# Redesigning a minibinder against a DUF892 family protein

The target was a DUF892 family protein from Microbacteriaceae.

Target sequence: MFARFETPEELFAYRLGSALTMENDSLQMLADLEKAALSEDVREMFRHHASQTRDQIDNLHEIFRVLGLTMTEARSPTTKKLVKEGNALLRKADEKLRDDIAVAAALRAEHHEISAYQSLVASARRLHPAQVVHLLSANLEQEQHTSEELAAKAKELARTM

Starting binder sequence: SREELRRDRDSEEAFAAAKREARELFEALRRAGRIGESSESDEGAFVSRVSARLFRQWLRAQR

Predicted complex (target, then binder):
């Protein structure tokens, strides 16, 4: 059955649910990438980002509560497909390439998350109270910082291969 | 409405206070040489995470 949206508020609620699915999938992805990574500093990056992701899920839970919405996950297949692509590369790669592949996979997921939160923030500024905007903006800022950190690591890994 | 305006003002004040508290905590950890032990070593990221956590606590207390 397809969801049908007649109002911006309905679309926002659906997107909020999709973001929750996205973040739960990101937690699993980060756990898998930590195990796949070779170097300890890369493994620590993934553990740290998992901690950030748990906080971001708490922010999403609070937004559902503030808006009086039933907390409902919605379809969001993108992170699952990024995981499949990353795993296919990891299976074919020599172990010395694992950090490069893992960091690249995480970086693609972060850009998907940035895009999702940019939409949510823009909509919330028009539709919802300031507290909703604050919590979504916190998630966006954290994802932007994470993407910069991962991009810097990717550059470092490329330089040393 | 007047009630919506008051709620938004209270939320802005609470969020600003949470950010101030997060910055003070970061500075205290920096002075003690403990940056990065339990959280973020980057000030922007630390403040974003901690202020959101404090702000959630404030929101839950509003019930």
């Amino acid at each position: 059955m397809f969801a049908r949206f007649e109002t911006p508020e309905e679309l926002f609620a659906y997107r909020l649910g999709s973001a929750l699915t996205m973040e739960n999938d990101s937690l699993q992805m980060l756990a898998d990438l930590e195990k796949a990574a070779l170097s300890e500093d890369v493994r620590e990056m993934f553990r740290h980002h998992a901690s950030q992701t748990r906080d971001q899920i708490d922010n999403l839970h609070e937004i559902f509560r503030v808006l009086g919405l039933t907390m409902t996950e919605a379809r969001s297949p993108t992170t699952k497909k990024l995981v499949k692509e990353g795993n296919a590369l990891l299976r074919k790669a020599d172990e010395k390439l694992r950090d490069d592949i893992a960091v690249a996979a995480a970086l693609r997921a972060e850009h998907h998350e940035i895009s999702a939160y940019q939409s949510l923030v823009a909509s919330a500024r028009r539709l919802h109270p300031a507290q909703v905007v604050h919590l979504l903006s916190a998630n966006l800022e954290q994802e932007q910082h994470t993407s910069e950190e991962l991009a810097a690591k990717a550059k470092e890994l490329a330089r040393t291969m | 409405s007047r009630e919506e305006l008051r709620r938004d003002r209270d939320s802005e004040e609470a969020f600003a206070a949470a950010k101030r508290e997060a910055r003070e905590l970061f500075e205290a950890l920096r002075r003690a040489g403990r940056i990065g032990e339990s959280s973020e070593s980057d000030e922007g990221a630390f403040v974003s995470r901690v202020s959101a956590r404090l702000f959630r606590q404030w929101l839950r207390a509003q019930r």

Every structure and binding outcome described here came from prediction, and none from measurement.

## Round 1

Three binder replacements came together: F to V at position 15, E to R at position 40 and S to R at position 48. F15 had rested against target H134, E40 had hydrogen-bonded to target H48 and Q52, and S48 to target Q142 and the A138 backbone.

In this variant, the predicted bond with the target was far weaker than in the parent sequence (the best design so far). No reliable binding position emerged, and no single replacement could be blamed.

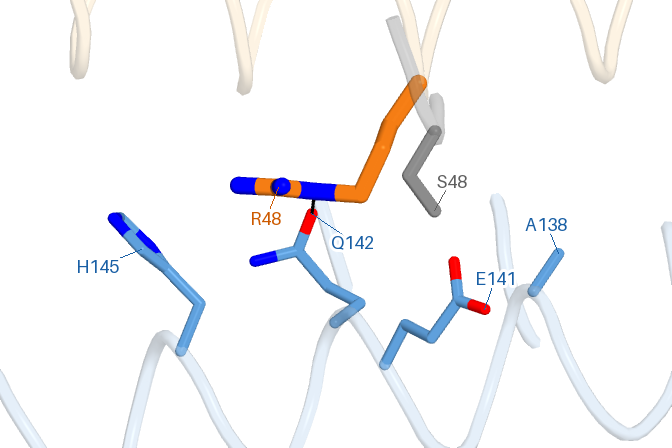
S to R at binder position 48 near target A138, E141, Q142 and H145, with the old side chain gray, the new one orange and target residues blue. Here and below, any dashes link polar atoms that lie close in one sampled model; the description keeps to bonds found in a majority of the models.

## Round 2

The replacements were E to Q at position 40, L to F at position 59 and R to N at position 60. E40 had bonded to target H48 and Q52, L59 had lain against target E62 and Q131, and R60 had formed a salt bridge with target E62.

For this binder, predicted association was strongly disfavored relative to the parent sequence. Its placement was too uncertain to explain why.

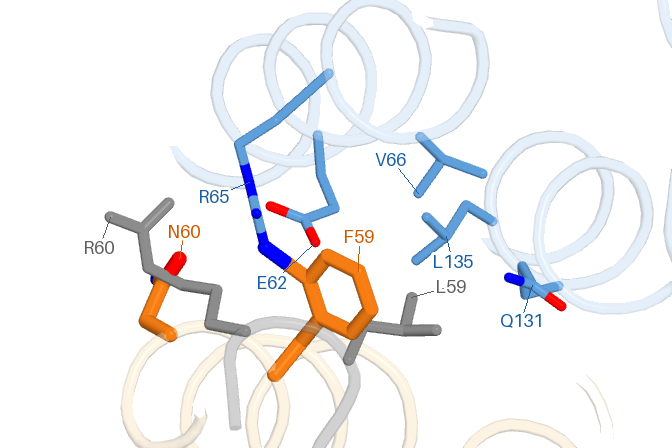
L to F at position 59 and R to N at position 60, near target E62, R65 and Q131.

## Round 3

This round combined S to R at position 11, S to A at position 39 and L to F at position 59. S11 had hydrogen-bonded to target Q131, which L59 also touched, while loop residue S39 had only grazed target H48.

The combination was predicted to be very unfavorable for binding and yielded no dependable complex. Sharing F59 with round 2 cast suspicion on that bulky ring, without isolating it.

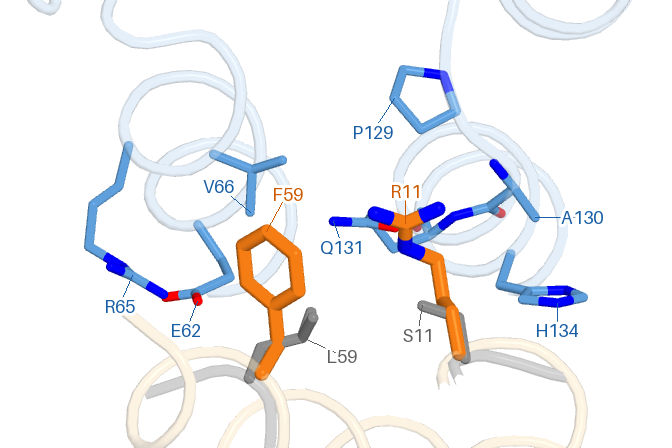
L to F at position 59 and S to R at position 11, overlaid on the earlier design's pose near target E62, Q131 and H134.

## Round 4

The replacement was R to Q at position 63, the binder's last residue, whose positive charge had sat near that of target R65.

The mutant was expected to bind about as avidly as the parent sequence, which was retained. Q63 leaned against target R65 without the repulsion, suggesting that charge mattered little at this tip.

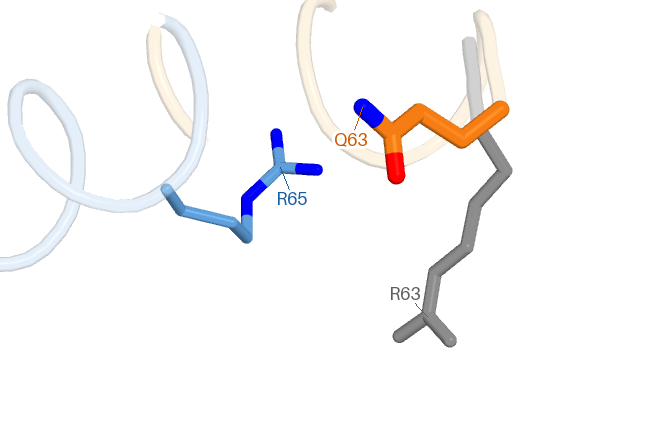
R to Q at position 63, beside target R65.

## Round 5

Next came S to I at position 48, in the binder's second helix, where serine had hydrogen-bonded to target Q142 and the A138 backbone.

Here, modelled binding was on par with that of the parent sequence, which stayed. I48 nestled against target A138, E141 and Q142, while binder E12 and E40 lost hydrogen bonds to target H134 and H48, respectively. The new packing may have offset the lost polar contacts.

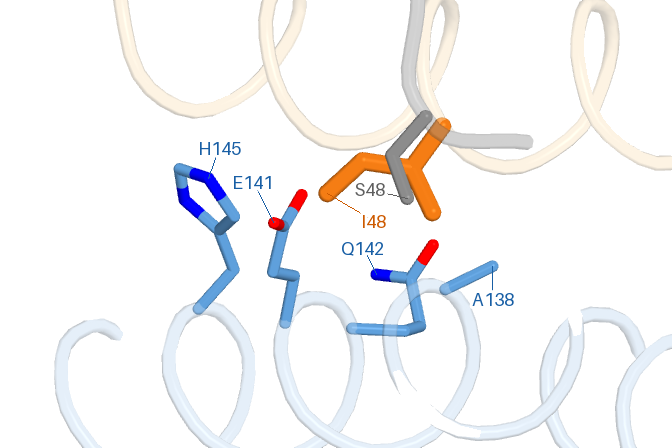
S to I at position 48, near target A138, E141 and Q142.

## Round 6

The replacement was L to Q at position 59. Leucine had pressed against target E62 and Q131, and its backbone had hydrogen-bonded to target R65.

This sharply weakened predicted affinity, leaving the binder without a trustworthy position. Despite its polar neighbors, the site probably needed a nonpolar side chain to cover their carbon stretches.

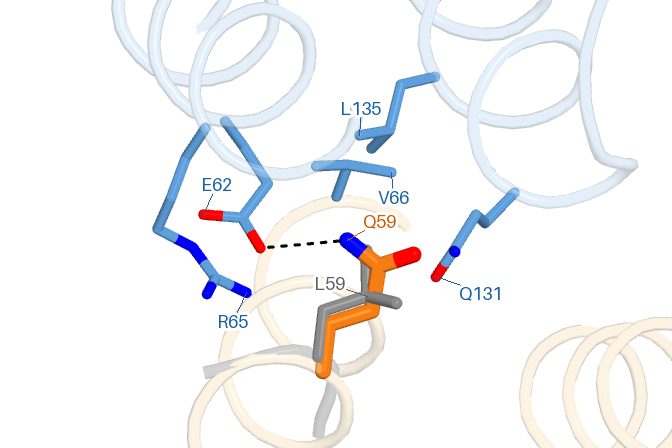
L to Q at position 59, near target E62, R65, Q131 and L135.

## Round 7

This round tested R to A at position 49, in the second helix. Arginine had formed a salt bridge with target D55, hydrogen-bonded to target S51 and lain along target Q52 and Q142.

The computed bond with the target was much weaker than in the parent sequence. A49 only brushed target Q142, and binder S48 lost its hydrogen bond to that residue. Alanine seemingly lacked both the reach and the charge for this site.

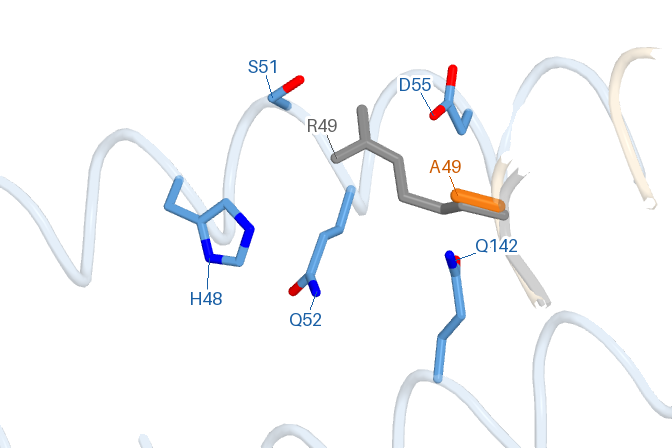
R to A at position 49, near target S51, Q52, D55 and Q142.

## Round 8

Here the replacement was R to E at position 49, reversing the charge that had paired with target D55.

Predicted association was disfavored relative to the parent sequence. E49 put negative charge near target D55, but it hydrogen-bonded to target Q52 and still touched Q142, while binder R56 picked up a salt bridge to D55. Those contacts may explain why the penalty was smaller than with alanine.

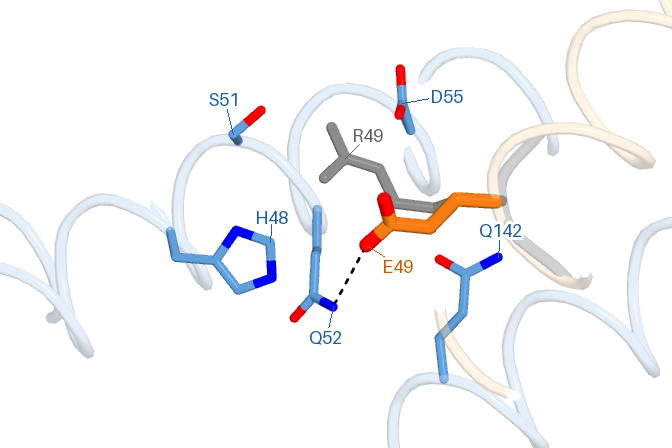
R to E at position 49, near target S51, Q52, D55 and Q142.

## Round 9

The replacement was F to W at position 55, where the binder's ring had sat among target Q131, H134 and L135.

It was predicted to be highly unfavorable for binding, and no convincing complex formed. Tryptophan is also aromatic, so its greater bulk or different shape was the likely problem.

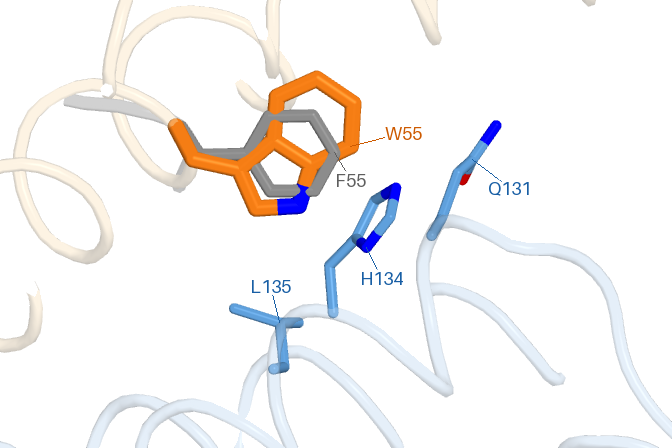
F to W at position 55, near target Q131, H134 and L135.

## Round 10

This round tried S to H at position 48, removing the hydroxyl that had bonded to target A138 and Q142.

The mutant was expected to bind far less avidly than the parent sequence. H48 of the binder touched target E141 and Q142, but binder A45 left target H145, R49 left target Q142, and R56 lost its salt bridge to target D58. Since isoleucine had been tolerated, the rigid, polar ring may have disturbed the helix's seating.

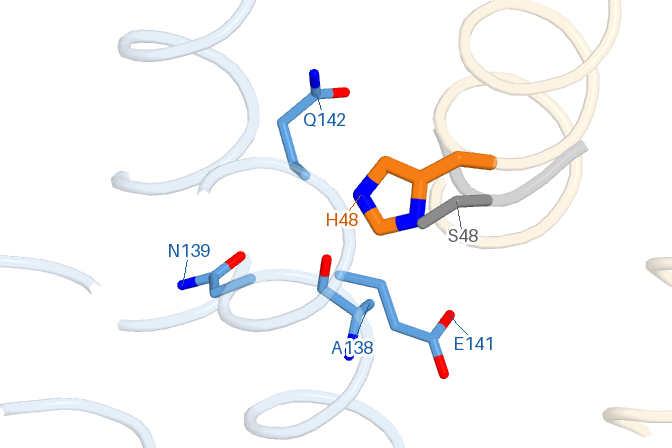
S to H at position 48, near target A138, E141 and Q142.

## Round 11

The replacements were F to S at position 15, S to L at position 48 and L to K at position 59. The old residues had contacted target H134, the A138 and Q142 patch, and the E62 and Q131 patch, respectively.

This variant's modelled binding fell far below that of the parent sequence, with no settled placement. Round 6 made the loss of a nonpolar residue at position 59 one plausible cause.

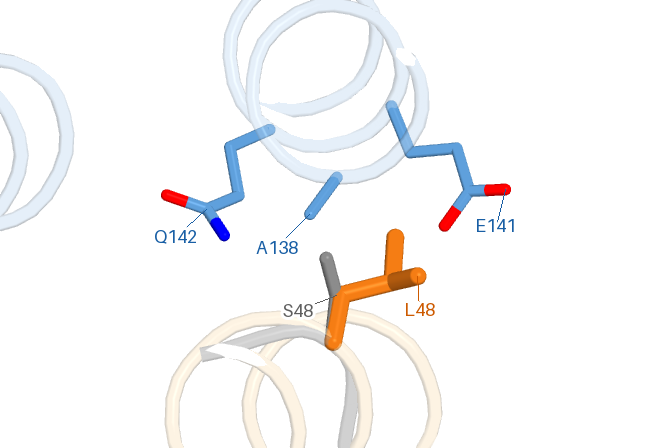
S to L at position 48, overlaid on the earlier design's pose near target A138, E141 and Q142.

## Round 12

This round joined R to M at position 7, A to P at position 45 and F to N at position 55. R7 had touched target P129, A45 target H145, and F55 target Q131, H134 and L135.

Together they greatly reduced predicted affinity, and the complex could not be modelled reliably. Proline may have disrupted the second helix, or asparagine may have left the aromatic site underfilled.

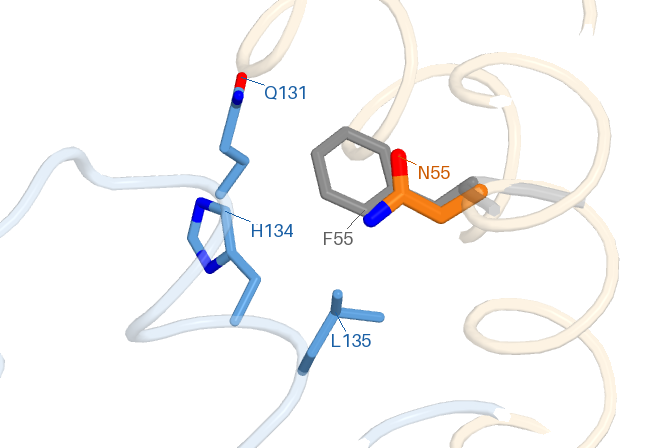
F to N at position 55, near target Q131, H134 and L135.

## Round 13

The replacement was R to M at position 60. Arginine had paired with target E62 while sitting near the like-charged target R65.

The predicted bond was about as strong as in the parent sequence, which was kept. M60 only skimmed both residues, and binder S48 gained a hydrogen bond to target E141. Losing an attraction and a repulsion together may have roughly cancelled out.

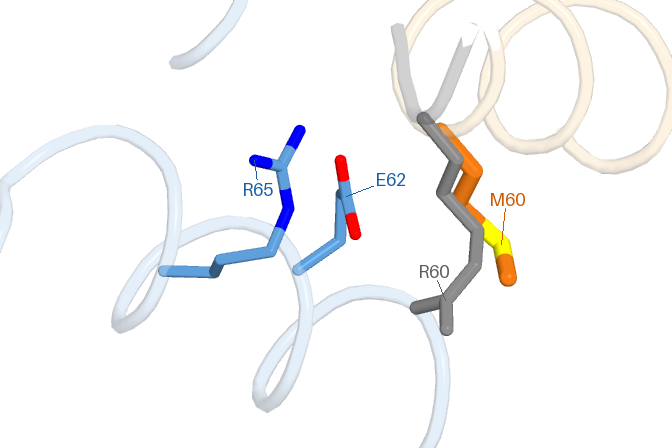
R to M at position 60, near target E62 and R65.

## Round 14

Next came G to R at position 44, in the second helix, where glycine had made no lasting target contact.

Predicted association was favored over the parent sequence, and this variant became the new parent. R44 formed a salt bridge with target E141 and binder S41 hydrogen-bonded to target E148, although binder E40 let go of target H48. Positive charge probably suited this acidic stretch, and replacing glycine may also have steadied the helix.

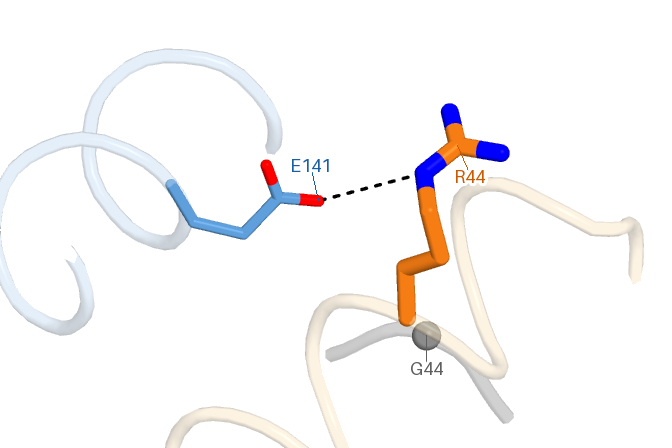
G to R at position 44, beside target E141.

## Round 15

The replacements were S to A at position 11, S to I at position 48 and L to I at position 59. In the parent, S11 had hydrogen-bonded to target Q131, S48 had bonded to the target A138 backbone and touched E141, and L59 had met target E62 and Q131.

The combination was predicted to be favorable for binding, and all three were carried forward. A11 made only glancing contacts, I48 lay against target E141 and Q142, and I59 additionally reached target L135. Binder D8 engaged target A130, while R44 now rested on target H145 and paired with E148. Better nonpolar packing was a plausible reason, but no replacement could be credited alone, and I48 by itself had been neutral in round 5.

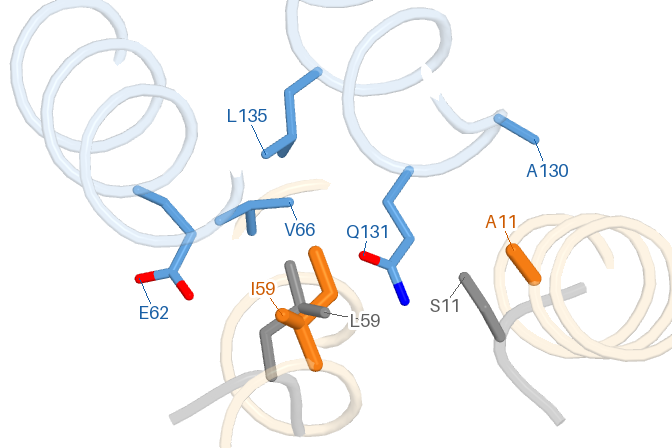
L to I at position 59 and S to A at position 11, near target E62, A130, Q131 and L135.

## Round 16

The replacement was E to K at position 43, a second-helix residue without persistent target contact.

The mutant was expected to bind much as the parent sequence did, and was not adopted. K43 also stayed clear of the target, which probably explained why reversing the charge mattered so little.

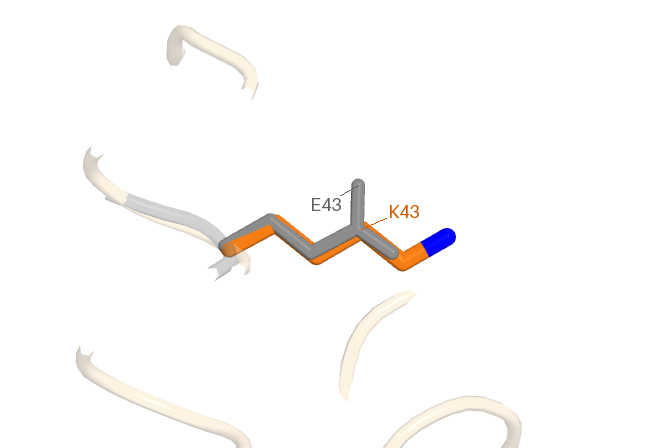
E to K at position 43, with no target residue close enough to draw.

## Round 17

This round combined E to F at position 12, I to M at position 48 and A to I at position 52. E12 had hydrogen-bonded to target H134, I48 had covered target E141 and Q142, and A52 had lightly touched target N59, L135 and A138.

Modelled binding was far weaker than that of the parent sequence, with no credible placement. Crowding at position 52 or the lost bond to target H134 could have contributed.

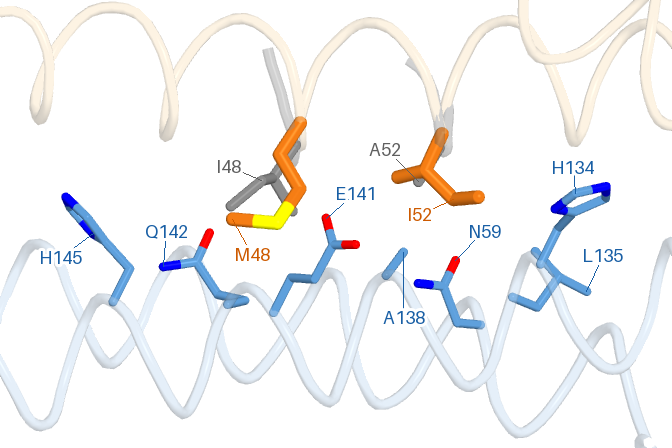
I to M at position 48 and A to I at position 52, near target N59, L135, A138 and Q142.

## Round 18

The replacements were R to L at position 44, R to K at position 49 and I to H at position 59. R44 had paired with target E148, R49 with target D55, and I59 had touched target E62, Q131 and L135.

Predicted affinity dropped steeply, and the binder's position became uncertain. All three sites had proved sensitive before, so the cause remained unresolved.

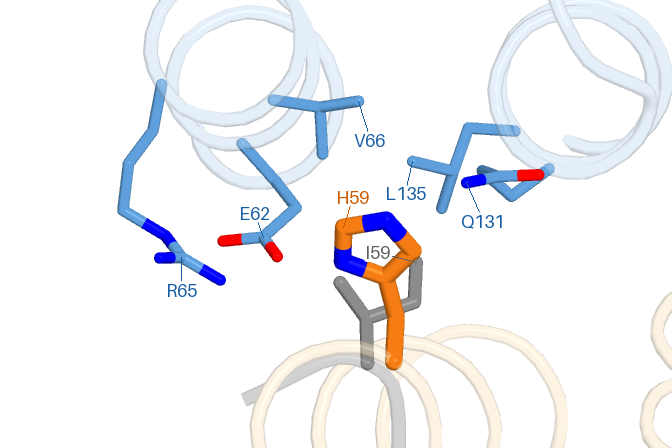
I to H at position 59, near target E62, Q131 and L135.

## Round 19

This round brought R to I at position 7, R to I at position 44 and I to V at position 48. R7 had touched target P129, R44 target H145 and E148, and I48 target E141 and Q142.

The computed bond was weaker than in the parent sequence, which stood. I7 lost steady contact, I44 kept target H145 without the salt bridge, and V48 touched target A138 and E141. Binder K19 gained a salt bridge to target E141, apparently not enough to compensate.

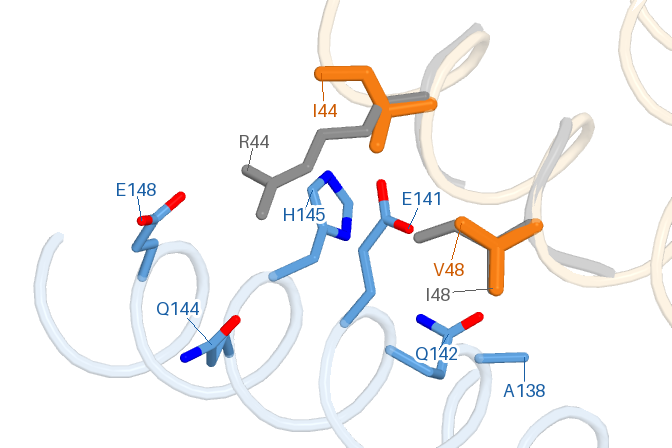
I to V at position 48 and R to I at position 44, near target A138, E141, H145 and E148.

## What the predictions favored

The best design came from round 15. It carried A11, R44, I48 and I59, had a confidently modelled interface, and was predicted to bind better than the starting binder.

Final binder sequence: SREELRRDRDAEEAFAAAKREARELFEALRRAGRIGESSESDERAFVIRVSARLFRQWIRAQR

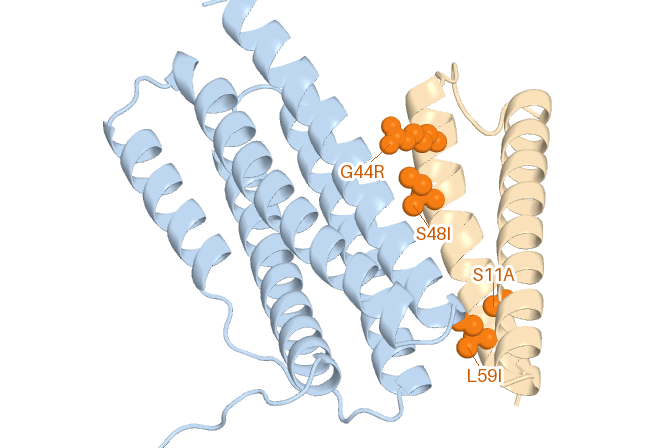
The whole final complex, with the target pale blue, the binder pale orange and side chains that differ from the start as orange spheres.

The predictions favored a second helix that offered arginines to the target's acidic residues: R49 to D55, and R44 to the stretch around E141 and E148. Binder R53 and R56 added salt bridges to target D55 and D58, while binder E12 and F15 held target H134, though none of these was tested alone.

They also favored closely fitted nonpolar side chains: phenylalanine at binder position 55 against target Q131, H134 and L135, and leucine or isoleucine at position 59. Position 48 accepted serine or isoleucine, and positions 43, 60 and 63 tolerated the replacements tried there singly.

The clearest things to avoid, by these predictions, were alanine or negative charge at binder position 49, histidine at position 48, tryptophan at position 55 and polar glutamine at position 59.